# Nanobody design against a Desulfobacteraceae response regulator

The target is a response regulator, or possibly one domain of it, from an unclassified member of the Desulfobacteraceae.

Target sequence: MKKIKVMLVDDEEEFVTTLSERIKMRNFSSSVAFNGEQALQIVNDQVPDIMILDLKMPGIDGMEVLRRVKKAYPKVQVIILTGHGSEKDKKEALSLGAFGYLQKPVQIDELIRHIVKAHGAVADDT

Starting nanobody (VHH): DVQLVESGGGLVQPGGSLRLSCAASESISSFQFMAWYRQGPGEQRELVAVIFSDGSTLYADSVKGRFTISRDNAKNMVYLLMSNLRPEDTAVYYCNSNVRSPWGQGTQVTVSS

Computed backbone of the complex, before any changes:
């Protein structure tokens, strides 16, 4: 069975690890990164189908990760998942090609629906 | 490639019901999920419902309690039972899966008096 590959990027390690396990329960493949630098290294090695990306992280922030990923791997669908963000942040993320923008907390079913929708839209973007 | 053919659409009055069908050209039992999408005039395609290989389901908030997705692996069929239809449900409906077949022609659902 081919699995959709989901990469989660968030510096809150317990949160992201728990979320990863919930996603795996739906037969997705899941990998995690705890900061932007780690995320960029993993993407170059194992390109995901979907990236769930926090904006506010120390070091390379999520907006910069989004910019680099969409430039290098335009078919990767990026969904922002953030605890605090402004309307300006949302507009910027969408203009850089994020598929969606979600506020924490998020119900797992809502996140999965966004993942499924983002995956189905890849042909529409290219 | 798996070929997917949608059918069962039509014109109904508000409050009416329809059952959509999605016929697959090969086995769907091993797919991670099958899903229904819809696209209204001038809109982007949106997710309506998902059914996973373990039988669990997810729905868009706009259709919860009114639509039911189901599958019959033996017949390679996926269904969408739509009840209490509203004018905003008017759209072309499409099915697809996690392996993404080419989008079919879809089946038109029109809800109006």
């Amino acid at each position: 069975m081919k699995k959709i590959k989901v990469m989660l990027v968030d510096d809150e390690e317990e949160f992201v690890t728990t979320l990863s396990e919930r996603i795996k329960m739906r037969n997705f493949s899941s990998s995690v990164a705890f900061n932007g630098e780690q995320a960029l290294q993993i993407v170059n090695d194992q390109v995901p189908d979907i990236m769930i990306l926090d904006l506010k992280m120390p070091g390379i922030d999520g907006m910069e990760v989004l910019r680099r990923v969409k430039k290098a791997y335009p078919k990767v669908q990026v969904i922002i998942l953030t605890g605090h963000g402004s309307e300006k942040d949302k507009k910027e993320a969408l203009s850089l090609g994020a598929f969606g923008y979600l506020q924490k907390p998020v119900q797992i079913d809502e996140l999965i629906r966004h993942i499924v929708k983002a995956h189905g839209a890849v042909a529409d973007d290219t | 490639d798996v070929q997917l053919v949608e059918s069962g659409g039509g014109l109904v009055q508000p409050g009416g019901s329809l059952r959509l069908s999605c016929a697959a050209s090969e086995s769907i039992s091993s797919f991670q999920f099958m899903a229904w999408y819809r696209q209204g005039p001038g809109e982007q395609r949106e997710l309506v419902a998902v059914i996973f290989s373990d039988g669990s389901t997810l729905y868009a908030d706009s259709v919860k309690g009114r639509f039911t997705i189901s599958r019959d692996n033996a017949k390679n069929m996926v269904y969408l039972l739509m009840s209490n239809l509203r004018p905003e449900d008017t759209a072309v409906y499409y099915c697809n899966s996690n392996v993404r077949s080419p989008w079919g022609q879809g089946t038109q659902v029109t809800v109006s008096s």

The starting site spans the target's N-terminal segment, its R26–F28 stretch and its C-terminal helix around R113 and V116. Every structure and binding effect here comes from prediction, not experiment. Numbering is sequential along each chain, with no antibody scheme. Each variant is built on and compared with the parent sequence, the best design so far. Mutations are always in the binder.

## 1. L58Y

Binder L58, in CDR2, lies against target D109, I112 and R113. Predicted binding after L58Y is reduced. Tyrosine touches target R113 and K117, the pose shifts, and binder Q32 loses two backbone hydrogen bonds. The larger ring may fit only by displacing the nanobody.

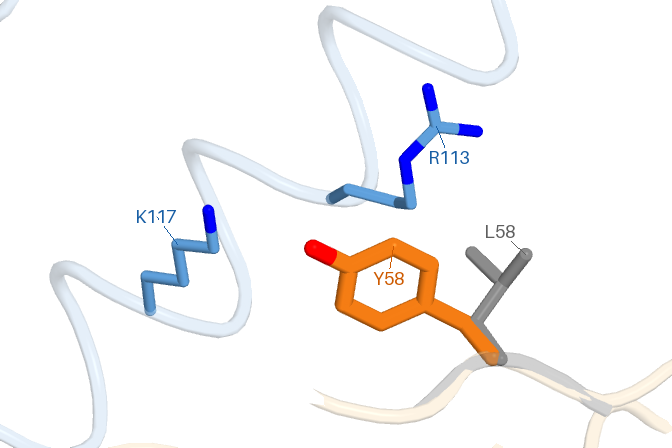
L58Y near target R113 and K117, with the old binder laid onto the new pose (old side chain gray, new orange, target residues blue). Here and below, any dashes link polar atoms that lie close in one sampled model; some don't hold up in repeat predictions, and the text doesn't count them.

## 2. L58Y, Y59W, N98Y, R100N

Alongside L58, this variant changes Y59, which grazes target R113, and CDR3 residues N98 and R100, which hydrogen-bond to target H119. The modelled interaction loses much of the parent's strength. No reliable pose emerges, so the damage cannot be traced to any one mutation.

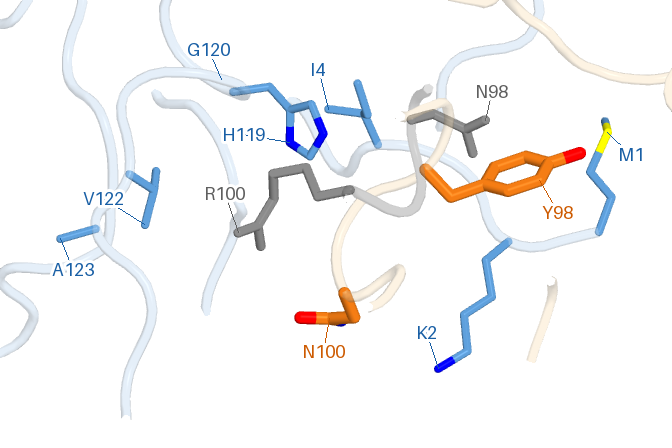
N98Y and R100N with target K2, I4, H119 and neighbors.

## 3. L58Q

Glutamine replaces the leucine that meets target D109, I112 and R113. Swapped into the parent sequence, it impairs predicted binding. Q58 keeps only R113 and the pose shifts. A polar amide probably covers I112 less well than leucine does.

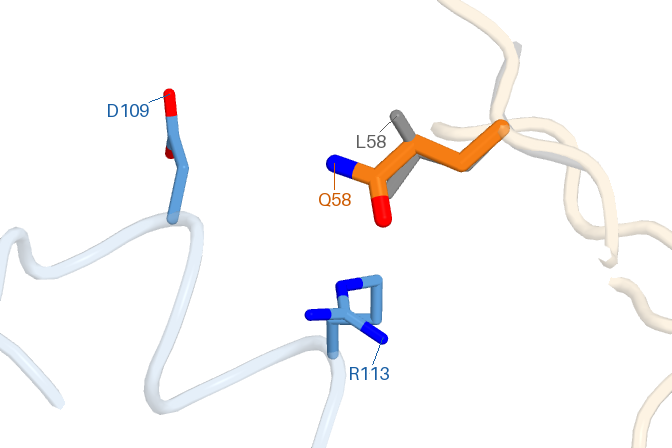
L58Q with target D109 and R113, the old binder laid onto the new pose.

## 4. Q32V, D54A, L58F, S101A

Binder Q32, in CDR1, hydrogen-bonds to the backbone of target I4, R26 and N27. L58 rests on the helix, while D54 and S101 make no lasting contact. Computed binding after these mutations is reduced. In a shifted pose, V32 touches target R26 and N27, and F58 touches R113 and K117. Valine cannot make glutamine's hydrogen bonds, a plausible but unisolated cause.

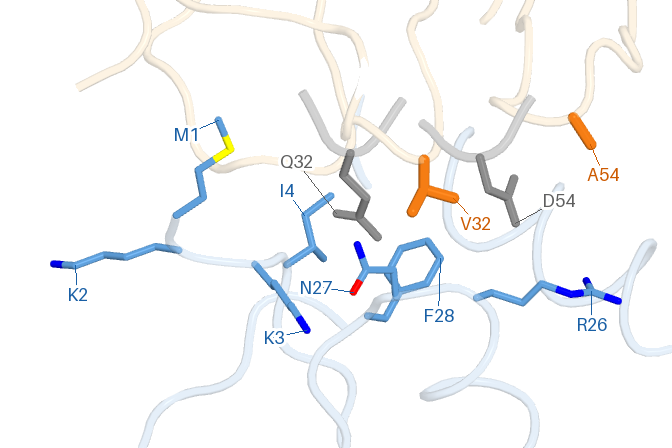
Q32V and D54A with target M1–I4 and R26–F28.

## 5. F31I, F52Y, L58R, R100Y

Binder F31 brushes target M1, F52 covers R26, F28 and I112, L58 meets the helix, and R100 bonds to H119. The variant's predicted interaction is far weaker than the parent's. Its pose is unresolved. Placing arginine near target R113 could cause repulsion, though any of the mutations may contribute.

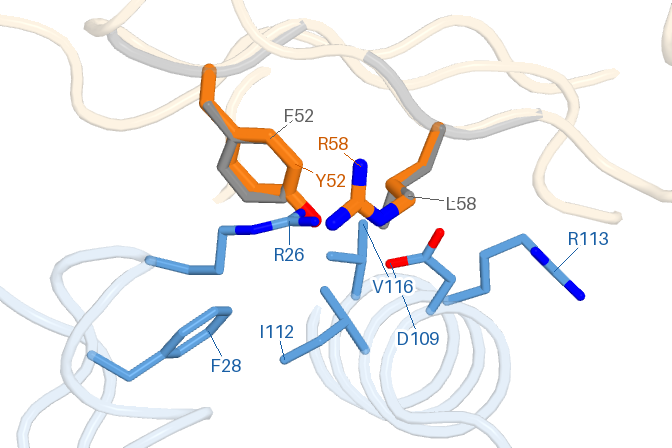
L58R and F52Y laid onto the earlier pose, with target R26, F28, I112, R113 and neighbors.

## 6. F33Y

Binder F33 sits against hydrophobic target I4 and V116. Adding a hydroxyl impairs modelled binding. Y33 keeps both contacts and hydrogen-bonds to target H119, but binder N98 and R100 lose their bonds to that histidine. The new bond seems to come at the expense of existing ones.

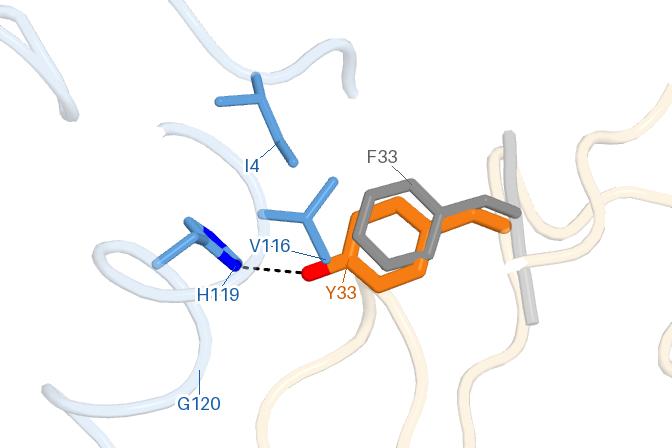
F33Y with target I4, V116, H119 and G120.

## 7. S56D

Binder S56, in CDR2, only skims target R26. Predicted binding after S56D is reduced. Aspartate forms a salt bridge with R26, but binder Q32 loses its bond to the R26 backbone and F52 leaves target I112. The charge pair may not repay those losses.

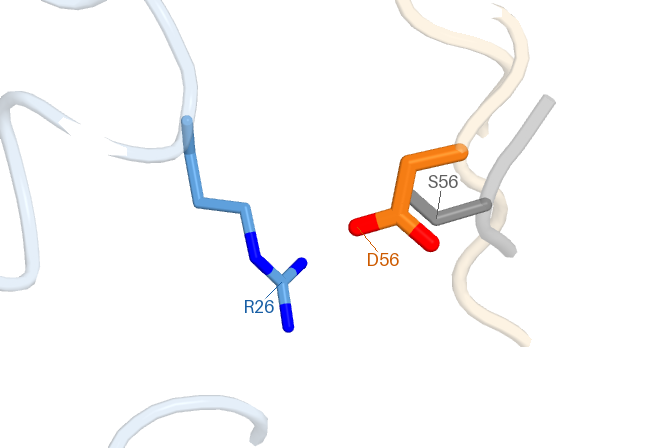
S56D beside target R26.

## 8. F31L, F33Y, F52L, L58F

Binder F31 skims target M1, while F33, F52 and L58 cover the patch around I4, F28, I112 and V116. The computed interaction loses strength against the parent sequence. Y33 again bonds to target H119, F58 meets R113 and V116, and L52 hardly reaches I112. Lost aromatic coverage at 52 may matter, but F33Y is already unfavorable alone.

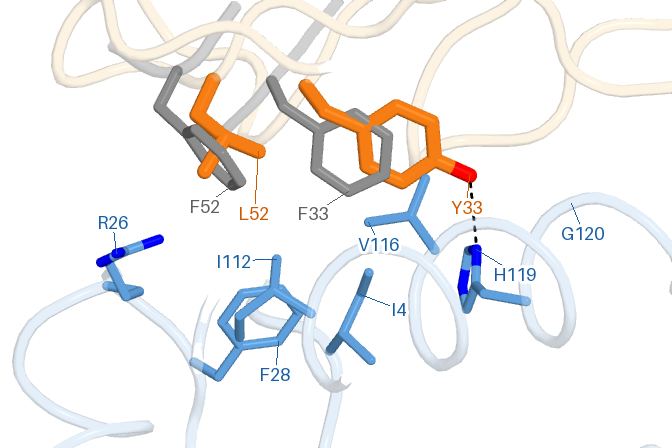
F33Y and F52L with target I4, F28, I112, V116 and neighbors.

## 9. Q32K

Lysine replaces the glutamine that bonds to the target backbone at I4, R26 and N27. The change severely impairs predicted binding. K32 touches R26 and N27 without those bonds, the pose shifts, and CDR3 loses bonds too. Lysine lacks the amide's ability to both donate and accept hydrogen bonds, and its charge probably sits poorly near R26.

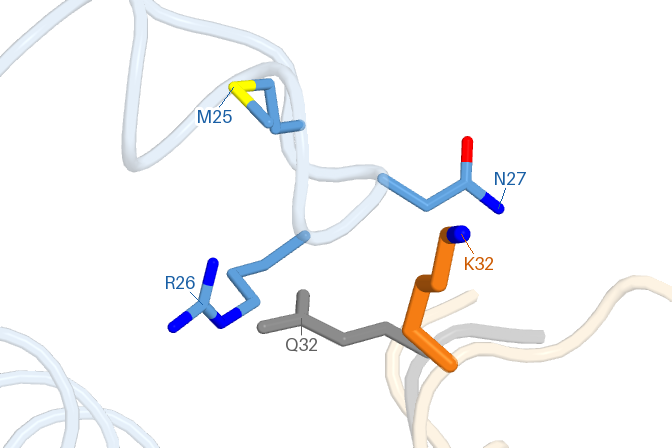
Q32K with target M25, R26 and N27, the old binder laid onto the new pose.

## 10. S56L

The serine at the edge of target R26 becomes leucine. Modelled binding after S56L is reduced. Leucine rests against R26 and no contact is evidently lost, so the contacts do not explain the decline.

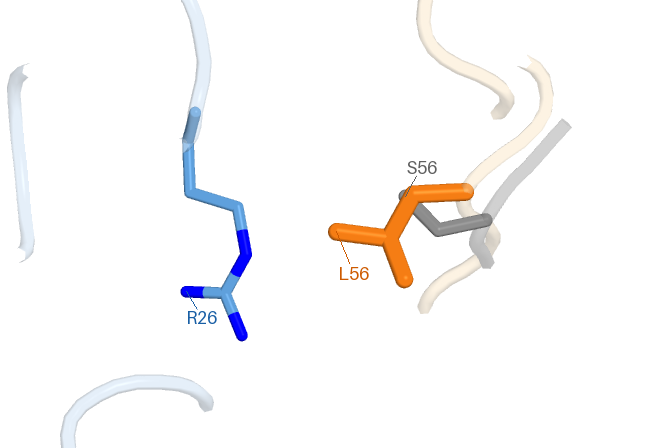
S56L beside target R26.

## 11. F33T

Threonine replaces the ring that lies on target I4 and V116. The predicted interaction loses strength against the parent sequence. T33 makes no lasting target contact and is probably too short to cover this hydrophobic patch.

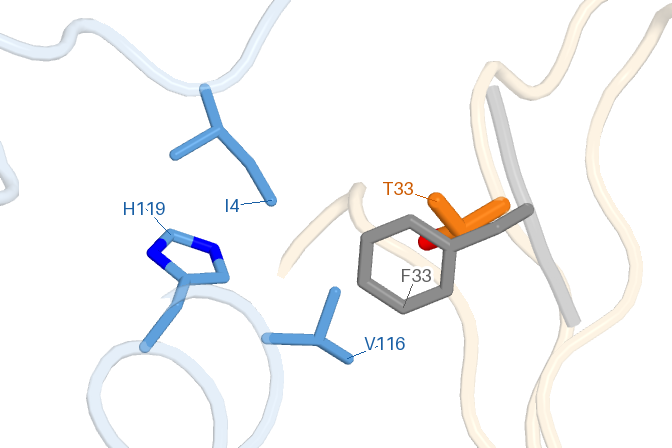
F33T with target I4, V116 and H119.

## 12. V50I

Binder V50, in CDR2, contacts target V116. Swapping in isoleucine boosts predicted binding. I50 keeps V116 and reaches target R113, while binder S56 and L58 gain contacts with R26. The extra carbon likely fills space without disturbing its neighbors. This variant becomes the parent sequence.

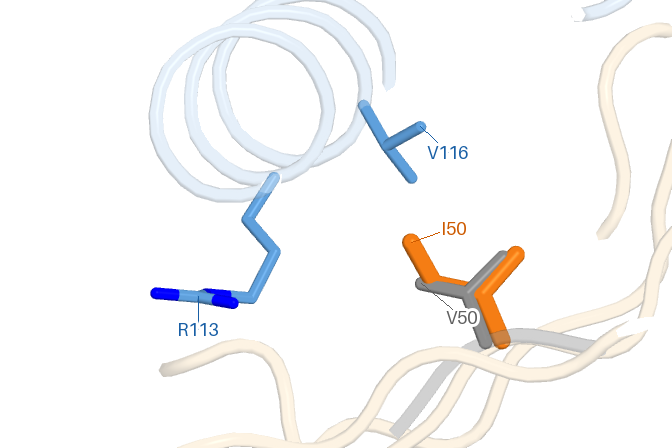
V50I with target R113 and V116.

## 13. F33D, I50W, N96W, R100Q

Binder F33 and I50 flank target V116, N96 grazes A123, and R100 bonds to H119. Computed binding after these mutations is sharply reduced. No dependable pose is found. A charge on the hydrophobic patch and two bulky tryptophans are all plausible culprits.

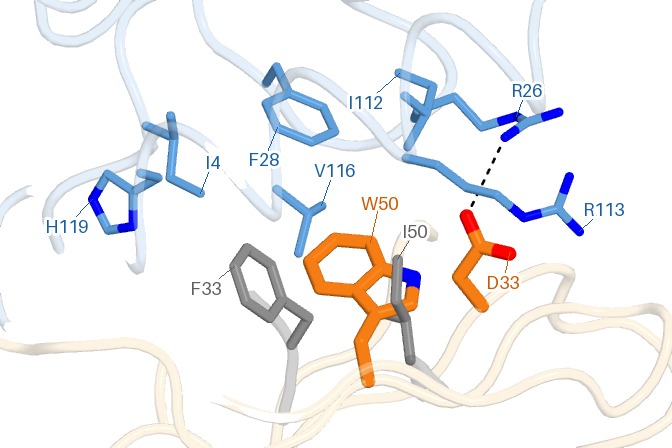
I50W and F33D with target I4, R113, V116 and neighbors.

## 14. R100Y

Binder R100 hydrogen-bonds to target H119 and lies along V122 and A123. The R100Y variant's predicted interaction is weaker than the parent's. Tyrosine only brushes target K2 and V122, suggesting that a rigid ring cannot follow the surface as a long, flexible side chain does.

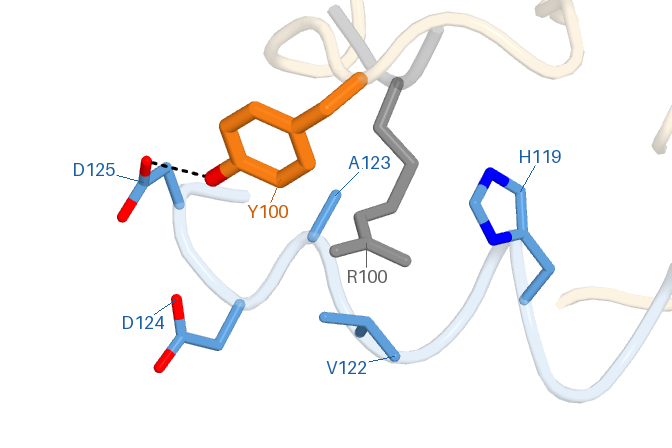
R100Y with target H119 and V122–D125.

## 15. S97R

Binder S97, in CDR3, makes marginal contact with target H119. Arginine here greatly impairs modelled binding. It finds no steady partner, and binder Q32, F52 and L58 each lose a contact. The effect looks indirect, perhaps through a change in loop shape.

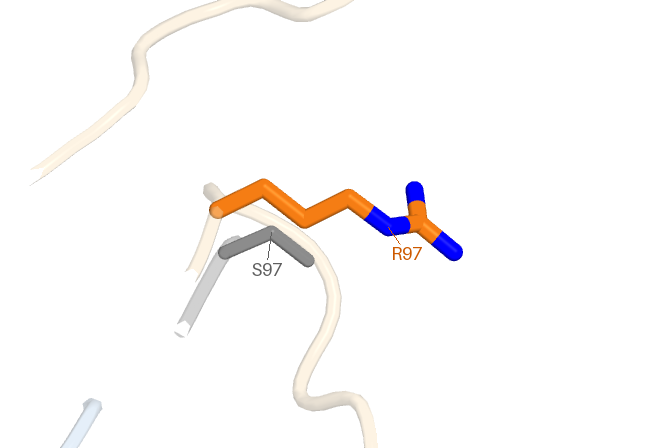
S97R, with no target residue close enough to be drawn.

## 16. I50V, L58F, N96G, N98D

Binder I50 touches target R113 and V116, L58 spans R26 and the helix, and N96 grazes A123. N98 contacts I4 and bonds to K2 and H119. Predicted binding after these mutations is improved.

The pose shifts. D98 forms a salt bridge with target K3 and a backbone-to-backbone hydrogen bond with I4, while binder R100 now pairs with target D49. V50 keeps V116, F58 keeps R113, and G96 has no steady contact. Complementary charges likely help, and glycine may let CDR3 rearrange, but no mutation is isolated. L58F also appears in two unfavorable variants, so context may matter. This variant becomes the parent sequence.

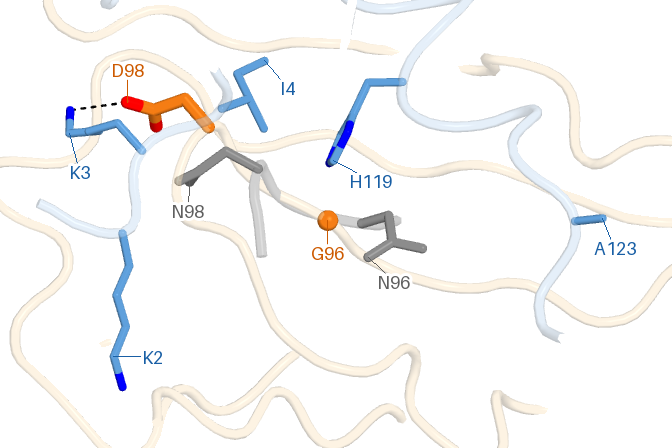
N98D and N96G with target K2, K3, I4, H119 and A123.

## 17. R100K

Binder R100 now lies along target K2–I4, bonds backbone to backbone with K2, and forms a salt bridge with D49. The R100K variant roughly keeps the parent's predicted strength. Lysine reproduces all these contacts, suggesting that either long, positive side chain serves. The parent sequence is retained.

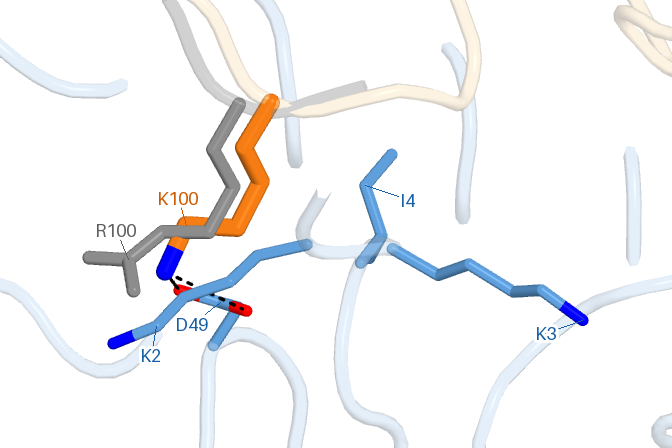
R100K with target K2, K3, I4 and D49.

## 18. F33V, F52R, F58Y, D98E

Binder F33 covers target F28 and V116, F52 covers I112 and V116, F58 meets R113, and D98 pairs with K3. Together the mutations severely impair computed binding. V33 barely reaches the hydrophobic patch, R52 approaches the like-charged target R113, and E98 trades the K3 salt bridge for contacts with N27 and F28. Y58 keeps R113. Lost packing and poorer charge matching probably both contribute.

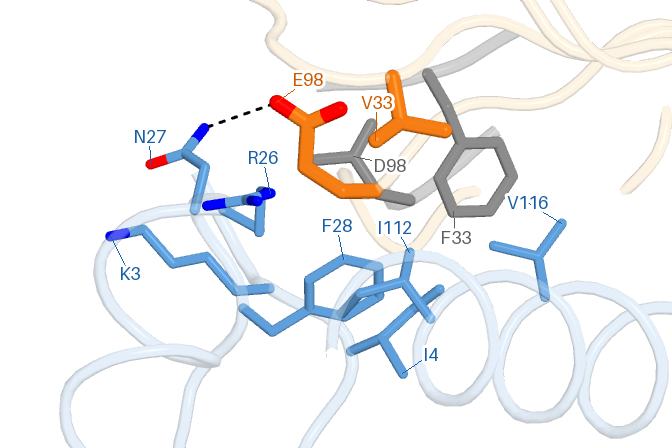
D98E and F33V with target K3, I4, N27, F28, V116 and neighbors.

## The best design and what the target favors

Variant 16 is the best design, with a confidently modelled interface and far better predicted binding than the start. It carries L58F, N96G and N98D, with position 50 back at valine.

Final sequence: DVQLVESGGGLVQPGGSLRLSCAASESISSFQFMAWYRQGPGEQRELVAVIFSDGSTFYADSVKGRFTISRDNAKNMVYLLMSNLRPEDTAVYYCGSDVRSPWGQGTQVTVSS

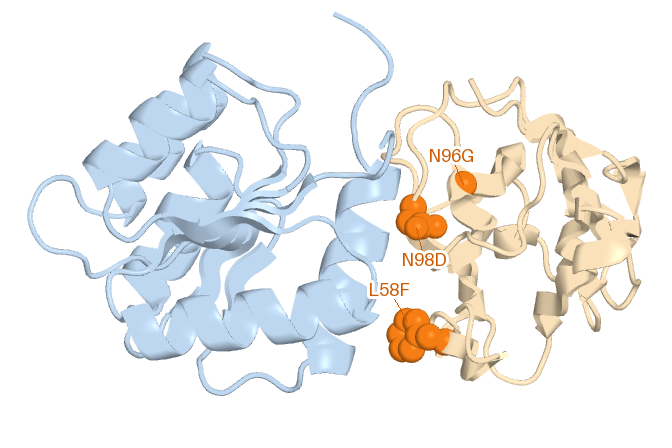
The final complex, with the target pale blue, the binder pale orange and side chains that differ from the start as orange spheres.

The predictions favor hydrophobic cover over target F28, I112 and V116, supplied by phenylalanines at binder 33 and 52 and valine or isoleucine at 50. Binder F58 rests on target R113, and framework Y37, L47 and W103 extend the contact along the helix to G120.

Around this core, they favor glutamine at binder 32 for hydrogen bonds to target R26 and N27. In the final pose, CDR3 pairs its backbone with target K2 and I4, with aspartate at 98 facing K3 and arginine or lysine at 100 facing D49. Framework R45 adds a salt bridge to target D124.

The predictions disfavor shrinking or hydroxylating binder F33, lysine at 32, arginine at 97, tyrosine at 100, and aspartate or leucine at 56. Tyrosine and glutamine at 58 fare poorly in the starting design, and positive charge near target R113 is suspect, though tested only in combinations. A new hydrogen bond or salt bridge is worth weighing against the contacts it displaces.